Student: The target is the 4-vinyl reductase 4VR domain-containing protein, with this sequence: MKEFTFDELRQIDRTQLGDQVPLELFRAIRLIGMRQGLPLEGKGTTASIGRKIGESLPVTTLDELLHLFAELRIGLPQIVEQSERWMRIAIEDCFCKGLPVMEEKKVCDLEGAFLEGALGKLLGRKVSVRETKCNVCGDEHCEYEVRIYE

The starting antibody Fv is: VH: QVQLQQSGPRLVRPSQTLSLTCAISGDSISRSLVFWSWIRQSPSRGLEWLGRTSYLTKWRNDYAVSVKSRITVNPDTSRNQFTLQLNSVTPEDTALYYCARLSFDISPGSISYRPYWGQGTLVTVSS VL: QSALTQPASVSGSPGQSITISCTGTSSDVGGGVPVNWYQQHPDKAPKVLLYEVSRRASGVSSRFSGSKSGNTASLTISGLQAEDQADYHCSSFDRNIGRVFGGGTKLTVL

Structure prediction before any mutation:
Amino acid sequence: MKEFTFDELRQIDRTQLGDQVPLELFRAIRLIGMRQGLPLEGKGTTASIGRKIGESLPVTTLDELLHLFAELRIGLPQIVEQSERWMRIAIEDCFCKGLPVMEEKKVCDLEGAFLEGALGKLLGRKVSVRETKCNVCGDEHCEYEVRIYE
Amino acid sequence: QVQLQQSGPRLVRPSQTLSLTCAISGDSISRSLVFWSWIRQSPSRGLEWLGRTSYLTKWRNDYAVSVKSRITVNPDTSRNQFTLQLNSVTPEDTALYYCARLSFDISPGSISYRPYWGQGTLVTVSS
Amino acid sequence: QSALTQPASVSGSPGQSITISCTGTSSDVGGGVPVNWYQQHPDKAPKVLLYEVSRRASGVSSRFSGSKSGNTASLTISGLQAEDQADYHCSSFDRNIGRVFGGGTKLTVL
């Protein structure tokens, strides 16, 4: 029936514990709950969840979206390269930093889906986001390739 | 409308620091998601991207691997300009240096590409 | 060292079509990343002609067109005119190196 809006999630009255939870809880939801508890390592479901969250974000520009990533402590974004329908976006200090290196494993697909959903809504066009680097693969940061379709 | 005006010495001795300035008019250096870049051109290497500064949540610098150990690009918000410093220059750093704004603007219903280049500064590195 | 290979020079007569190639690798030109073309007249800064392989920048004549096949991008200039005499540079993004340029091609209009 009634659904929460993103703005409603920001109404915080946790006077003793504040507005933060430990990073390991977020990691447990992502890497144990979703990845181990869902079919196909959660790939399709994680993408759907991430797009829905991305579409809910109260942003009107790419600048606002990337500032919100830092505000929510998803990570510290940087534009590596940019064109009209293609971008390379890095996320420094992302949630996976410090996890053990596991070759060929990229784990930041939810954050990529946030970008995909938000940009798709912002532009009114199909957007795909692919993870190209990840701390878990041994890279220095997470990184995404963004494609914007007509 | 947007204009980039370069300044700096045209002769630098080997082992010294090459320092150039790019003054911006018609735009703000602090405008988000805009890349303020340095590019050089020489007969031996052609066009070569050197580095850039940009502002998003904080100032960020990106440098080409080939010069990363010797280069600094600094924004100066009070003067609306940005600088290039290249340390320990050799005659191979002799080139025509350009500053540039090389970015796409993305907003609701609008994507535009409006590159702007400075006039170029030929810097010779010799004794 | 340029990471993309262009011919050093090409020539053509007014009214003809010419093509300039830009060859890279599967990690740049062949990897589905943008390829840009710049025109540079003597004593002037480069200006963008094409971006994303084939899209013309604002104000660029439809005589300029671009394509890509495998690891090679091509700039084609049809109906060659005297003012097309210039240097032409390609560039792309390499996933390991970053922004890369070709060595440049000098076009002579005979």
């Amino acid at each position: 029936m009634k659904e929460f809006t993103f703005d409603e999630l920001r109404q915080i009255d946790r006077t003793q514990l504040g507005d933060q939870v430990p990073l390991e809880l977020f990691r447990a939801i992502r890497l144990i709950g979703m990845r181990q508890g869902l079919p196909l390592e959660g790939k399709g479901t994680t993408a759907s969840i991430g797009r829905k969250i991305g579409e809910s974000l109260p942003v009107t520009t790419l600048d606002e979206l990337l500032h919100l990533f830092a505000e929510l402590r998803i990570g510290l974004p940087q534009i590596v390269e940019q064109s009209e329908r293609w971008m390379r976006i890095a996320i420094e200090d992302c949630f996976c930093k410090g996890l053990p290196v596991m070759e060929e494993k990229k784990v930041c697909d939810l954050e990529g889906a946030f970008l995909e959903g938000a940009l798709g809504k912002l532009l009114g066009r199909k957007v795909s986001v692919r993870e190209t680097k990840c701390n878990v693969c041994g890279d220095e940061h997470c990184e995404y390739e963004v494609r914007i379709y007509e | 409308q947007v204009q980039l005006q370069q300044s700096g010495p045209r002769l630098v001795r080997p082992s010294q620091t090459l320092s150039l300035t790019c003054a911006i008019s018609g735009d703000s250096i602090s405008r988000s998601l805009v890349f303020w870049s340095w590019i050089r051109q020489s007969p031996s290497r052609g066009l070569e991207w050197l580095g850039r500064t940009s502002y998003l949540t904080k100032w960020r610098n990106d440098y080409a691997v080939s010069v990363k150990s010797r280069i600094t690009v600094n924004p100066d918000t009070s003067r609306n300009q940005f600088t290039l410093q290249l340390n320990s220059v050799t005659p191979e750093d002799t080139a025509l240096y350009y500053c540039a704004r090389l970015s796409f603007d993305i907003s609701p219903g609008s994507i535009s590409y409006r590159p702007y280049w400075g006039q170029g500064t030929l810097v010779t590195v010799s004794s | 060292q340029s990471a993309l290979t262009q011919p050093a020079s090409v020539s053509g007569s007014p009214g003809q079509s010419i093509t300039i190639s830009c060859t890279g690798t599967s990690s740049d030109v062949g990897g589905g990343v943008p390829v840009n073309w710049y025109q540079q007249h003597p004593d002037k800064a480069p200006k963008v002609l094409l971006y994303e392989v084939s899209r013309r920048a604002s104000g660029v004549s439809s005589r300029f067109s671009g394509s890509k096949s495998g690891n090679t991008a091509s700039l084609t200039i049809s109906g060659l005119q005297a003012e097309d005499q210039a240097d032409y540079h390609c560039s792309s993004f390499d996933r390991n190196i970053g922004r890369v340029f070709g060595g440049g091609t000098k076009l002579t209009v005979l």

Tutor: The structures and outcomes here are all model predictions, and experiments might show different effects on binding.

Student: With each chain numbered sequentially, binder residues prefixed H: or L: and target residues unprefixed, what does H:Pro108Arg do?

Tutor: It is predicted to be neutral. The proline in CDR-H3 only grazes Thr60 and Leu122. Arginine hydrogen-bonds to Thr60, but backbone to backbone, without using its charge. Added contacts from H:Ile106 and H:Ile111 bring no clear advantage, so the start remains the current lead.

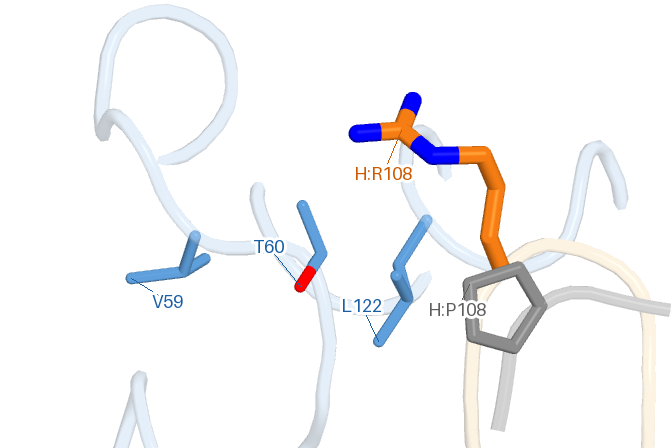
H:Pro108Arg near Val59, Thr60 and Leu122, with the old side chain gray, the new one orange and target residues blue. Dashes in these pictures mark polar contacts in a single prediction; only those that persist from model to model count as bonds in the text.

Student: What about L:Phe93Tyr?

Tutor: Predicted binding is about the same, so phenylalanine stays. Either ring at this CDR-L3 position rests against Val80 and Glu81. Tyrosine also reaches Trp86 and Arg88, apparently to little effect.

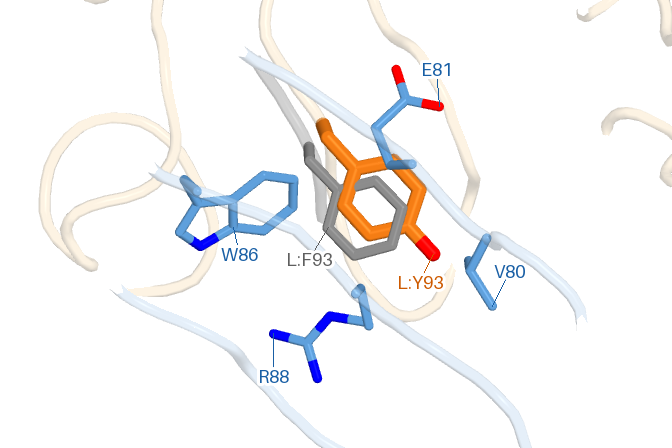
L:Phe93Tyr with target Val80, Glu81, Trp86 and Arg88.

Student: And H:Pro108Phe?

Tutor: This too is predicted to be neutral and is not kept. The ring turns proline's glancing contact with Thr60 into a fuller one, while H:Ser32 loses its packing against Asp63. Three very different side chains fare alike at H:108, which suggests a tolerant position.

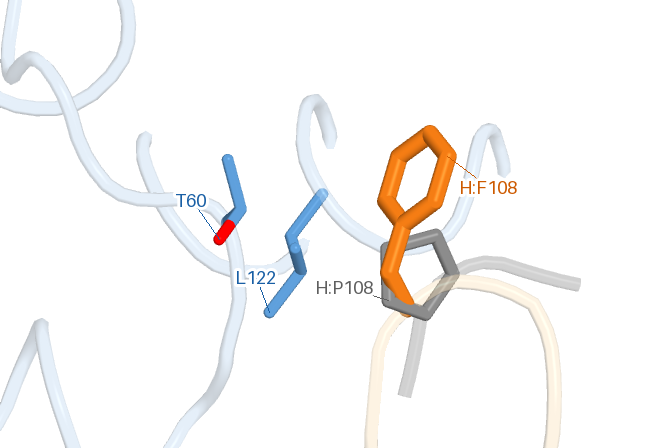
H:Pro108Phe with target Thr60 and Leu122.

Student: How does H:Leu56Tyr + L:Arg55Glu fare?

Tutor: It is a predicted loss, and the start is retained. The CDR-H2 leucine lies against Leu66 and Pro77, while the CDR-L2 arginine forms salt bridges with Glu84 and Glu150. The variant cannot be placed reliably on the target, so its contacts are unknown. Tyrosine may be too bulky, and glutamate may be repelled by the two acids, but this step cannot separate those possibilities.

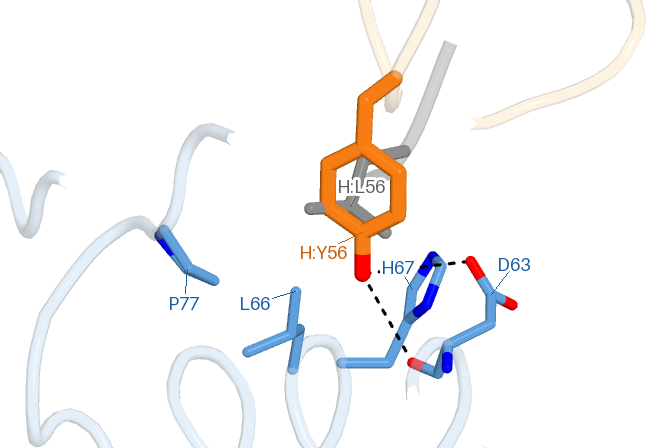
H:Leu56Tyr with target Asp63, Leu66, His67 and Pro77.

Student: What happens with H:Ile106Val?

Tutor: The modelled interface holds level, and isoleucine stays. This CDR-H3 side chain trades Met87 for Leu62 and Leu123, plausibly an even exchange of hydrophobic contacts.

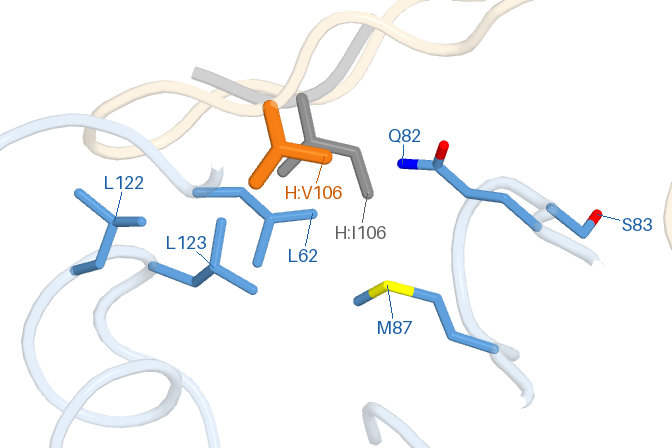
H:Ile106Val among target residues including Leu62, Met87 and Leu123.

Student: What does H:Leu102Gln do?

Tutor: It is predicted to be beneficial and gives the new current lead. Neither residue at this CDR-H3 position touches the target consistently at this step, although H:Ile106 picks up a contact with Leu123. The direct contacts do not explain the result; an effect on loop shape is one possibility.

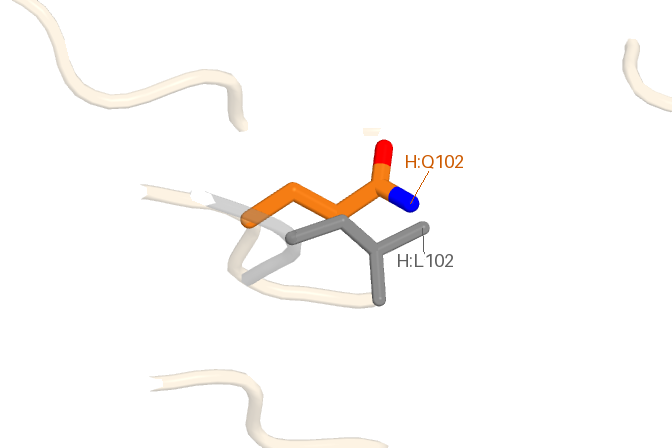
H:Leu102Gln, with no target residue close enough to be drawn.

Student: And L:Pro34Leu on that background?

Tutor: There is no clear predicted change, so proline remains. It sits in CDR-L1 against Trp86, and leucine keeps that contact while adding Glu81. Elsewhere, L:Arg55 gains packing against Glu84, but the backbone of L:Gly32 loses its hydrogen bond to Arg147. These changes may cancel.

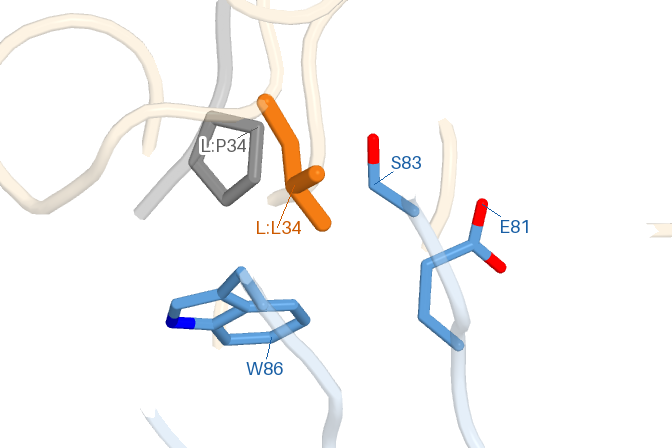
L:Pro34Leu with target Glu81, Ser83 and Trp86.

Student: What about H:Phe35Leu + H:Pro108Arg?

Tutor: This variant is expected to be a stronger binder, and both mutations are carried forward. In CDR-H1, phenylalanine touches Ile79, whereas leucine meets Gln82 as well. The backbone of H:Leu33 gains a hydrogen bond to Gln82, and H:Leu56 adds packing against His67 and Gln78. Meanwhile, H:Arg108 only skims Thr60 and Leu122, where proline rested against Leu122, and H:Ile106 leaves Met87.

The smaller leucine may let the heavy chain settle against the target's strand. Arginine's earlier neutrality fits that reading, but the background differs, so the credit belongs to the pair.

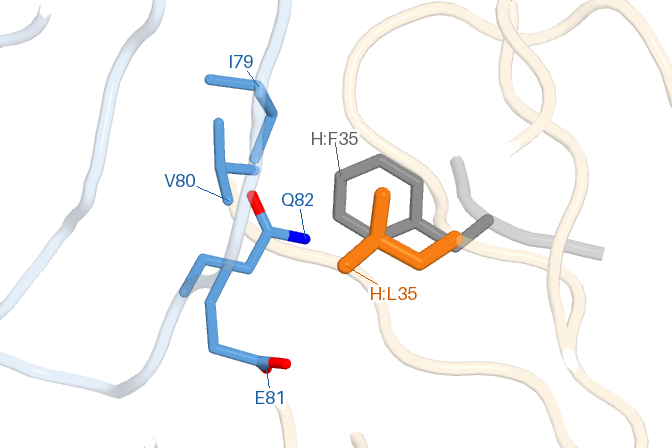
H:Phe35Leu with target Ile79, Val80, Glu81 and Gln82.

Student: How does H:Phe104Val + H:Ile106Ala compare?

Tutor: The modelled interface improves, making this the current lead. Valine keeps phenylalanine's contacts with Gln82 and Ser83 but gives up Leu62, Glu84 and Met87. Alanine loses Leu123 while retaining both the packing and the backbone hydrogen bond with Leu62.

Lost contacts do not by themselves explain a predicted gain. Perhaps less bulk lets CDR-H3 fit with less strain, though neither mutation is assessed alone.

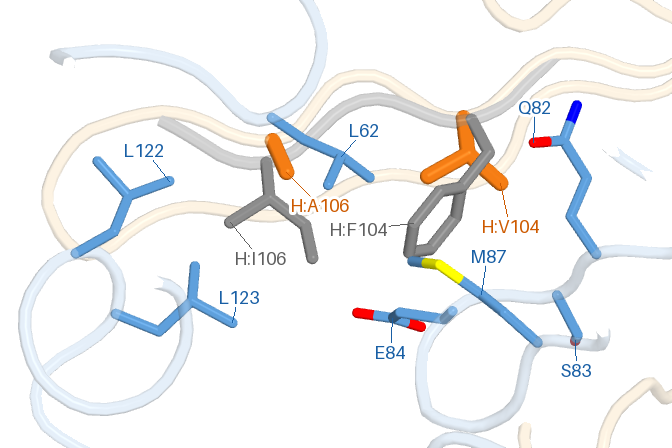
H:Phe104Val + H:Ile106Ala among target residues including Leu62, Gln82, Ser83, Met87 and Leu123.

Student: What comes of L:Glu52Asp + L:Arg99Lys?

Tutor: The pair is predicted to be neutral and is set aside. In CDR-L2, the shorter aspartate loses glutamate's packing and its salt bridge to Arg85, but still hydrogen-bonds to Ser83 and the backbone of Glu84 and Arg85. In CDR-L3, lysine preserves arginine's salt bridge to Glu81. The surviving polar contacts may be the ones that matter most.

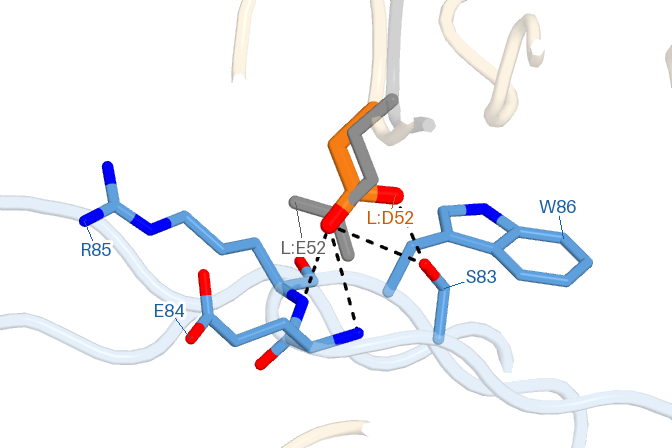
L:Glu52Asp with target Ser83, Glu84, Arg85 and Trp86.

Student: And H:Leu33Asn + L:Val33Phe?

Tutor: That is predicted to be deleterious, so the current lead stands. Leucine nestles against Leu62, Asp63 and Ile79. Asparagine keeps Ile79 and hydrogen-bonds to Asp63, but no longer covers Leu62. On the light chain, valine and phenylalanine both touch Trp86.

Also lost are the contacts of H:Leu35 with Gln82, H:Ala106's packing against Leu62, and the hydrogen bond from L:Gly31 to Arg147. A polar amide may suit the hydrophobic patch poorly, or the larger ring may displace CDR-L1.

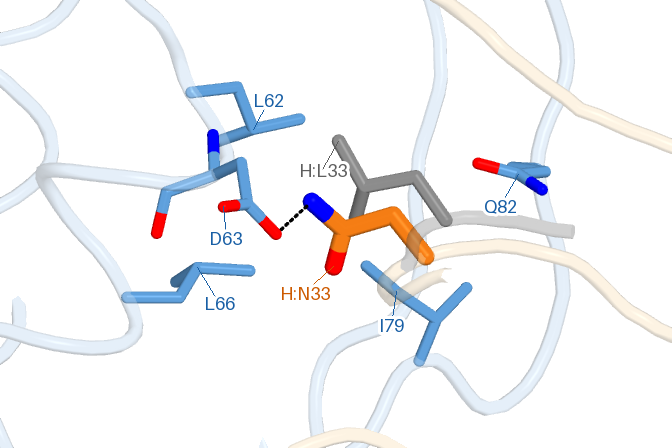
H:Leu33Asn with target Leu62, Asp63, Leu66, Ile79 and Gln82.

Student: What about L:Val33Leu + L:Asp94Asn?

Tutor: Expected binding is essentially unchanged, and neither is adopted. Leucine meets Trp86 as valine does, and neither residue at L:94 in CDR-L3 has a lasting target contact. L:Arg95 comes near the like charges of Arg88 and Arg130, and L:Gly31 loses its bond to Arg147, without evident cost. That bond alone therefore seems unlikely to explain the previous step.

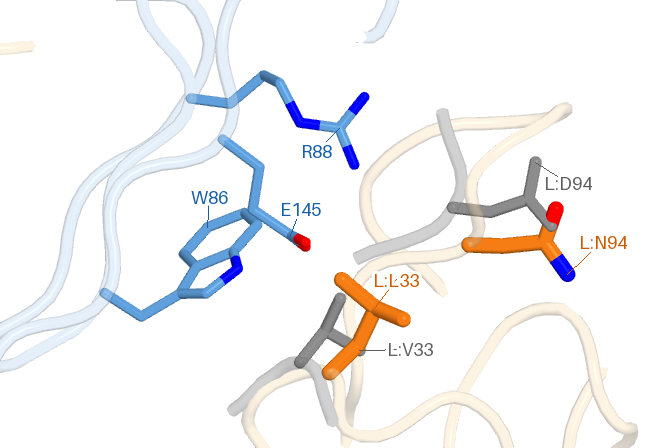
L:Val33Leu + L:Asp94Asn with target Trp86, Arg88 and Glu145.

Student: What does H:Leu33Ile do?

Tutor: The variant is expected to be a weaker binder, so leucine stays. Isoleucine retains Leu62, Ile79 and the backbone hydrogen bond to Gln82, but loses Asp63. H:Arg52 loses its salt bridge to Glu81, and the packing of H:Leu35 against Gln82 and H:Ala106 against Leu62 disappears again.

Since both isomers are hydrophobic, shape is the likely issue: branching next to the backbone may shift neighboring residues. The asparagine variant is consistent with a site that prefers both leucine's shape and its nonpolar surface.

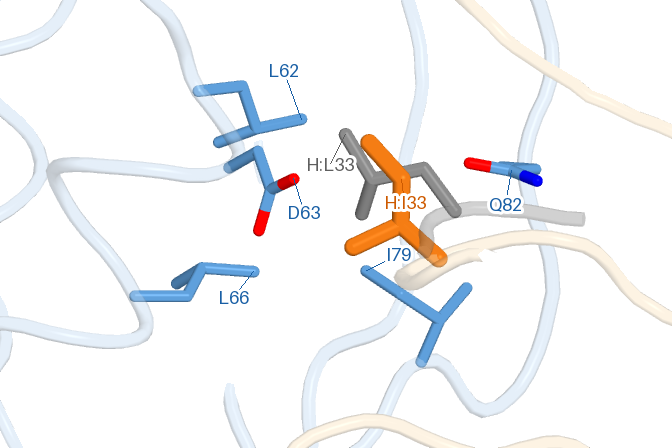
H:Leu33Ile with target Leu62, Asp63, Leu66, Ile79 and Gln82.

Student: How does H:Leu35Met + L:Pro34Asp fare?

Tutor: The modelled interface deteriorates, and the pair is dropped. Methionine keeps leucine's contacts with Ile79, Glu81 and Gln82. Aspartate retains proline's contact with Trp86 but loses Ser83 and brings a negative charge near Glu81. The backbone bonds from L:Gly31 and L:Gly32 to Arg147 vanish, as does the salt bridge from L:Glu52 to Arg85. Repulsion is a plausible cause, since uncharged leucine is tolerated at L:34 in an earlier step, but methionine may contribute.

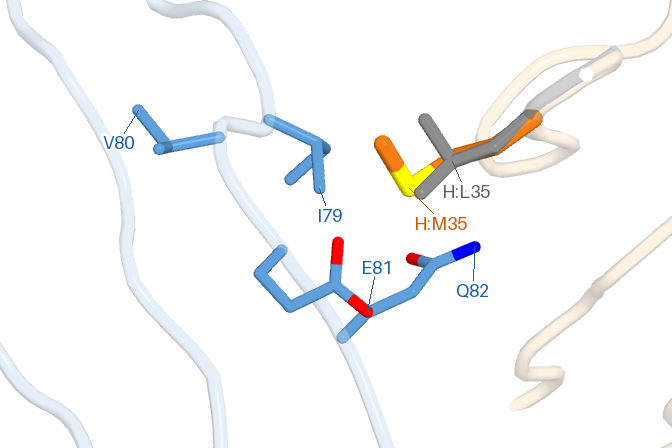
H:Leu35Met with target Ile79, Val80, Glu81 and Gln82.

Student: Which design comes out best overall?

Tutor: The one carrying H:Phe35Leu + H:Leu102Gln + H:Phe104Val + H:Ile106Ala + H:Pro108Arg. It is expected to be a far stronger binder than the start, and its interface is confidently predicted.

Its sequence is: VH: QVQLQQSGPRLVRPSQTLSLTCAISGDSISRSLVLWSWIRQSPSRGLEWLGRTSYLTKWRNDYAVSVKSRITVNPDTSRNQFTLQLNSVTPEDTALYYCARQSVDASRGSISYRPYWGQGTLVTVSS VL: QSALTQPASVSGSPGQSITISCTGTSSDVGGGVPVNWYQQHPDKAPKVLLYEVSRRASGVSSRFSGSKSGNTASLTISGLQAEDQADYHCSSFDRNIGRVFGGGTKLTVL

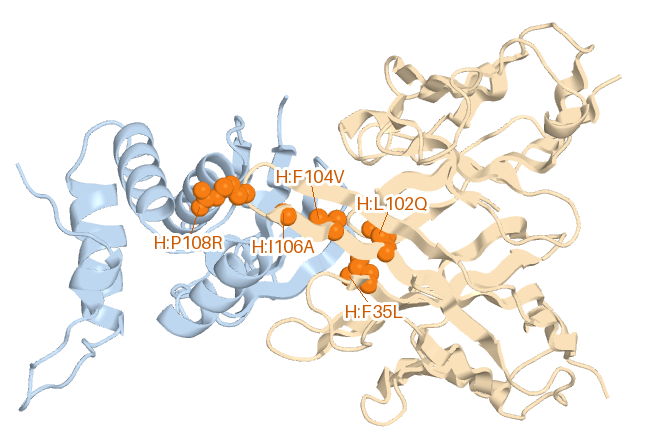
The whole final complex, with the target pale blue, the binder pale orange and side chains that differ from the start as orange spheres.

Student: So what does this target want from a binder?

Tutor: The predictions favor modestly sized aliphatic side chains against the helix bearing Leu62 and the strand from Pro77 to Gln82. That means leucines at H:33, H:35 and H:56, with valine at H:104 and alanine at H:106 taken together. L:Val33, L:Pro34 and L:Phe93 provide a nonpolar surface for Trp86.

The target's acids take polar or positive partners. H:Arg52 and L:Arg99 pair with Glu81, H:Lys58 and H:Arg60 with Glu92, and L:Arg55 with Glu84. In the final model, H:Gln102 hydrogen-bonds to Glu81 and Gln82, and the carboxylate of L:Glu52 holds the loop from Ser83 to Arg85.

H:108 appears permissive, and conservative changes are tolerated at L:52, L:93 and L:99. The predictions argue against isoleucine at H:33. Less certainly, because the evidence comes from paired mutations, they also disfavor a polar residue there, aromatic bulk at H:56 or L:33, and negative charge at L:34 or L:55, beside the target's glutamates.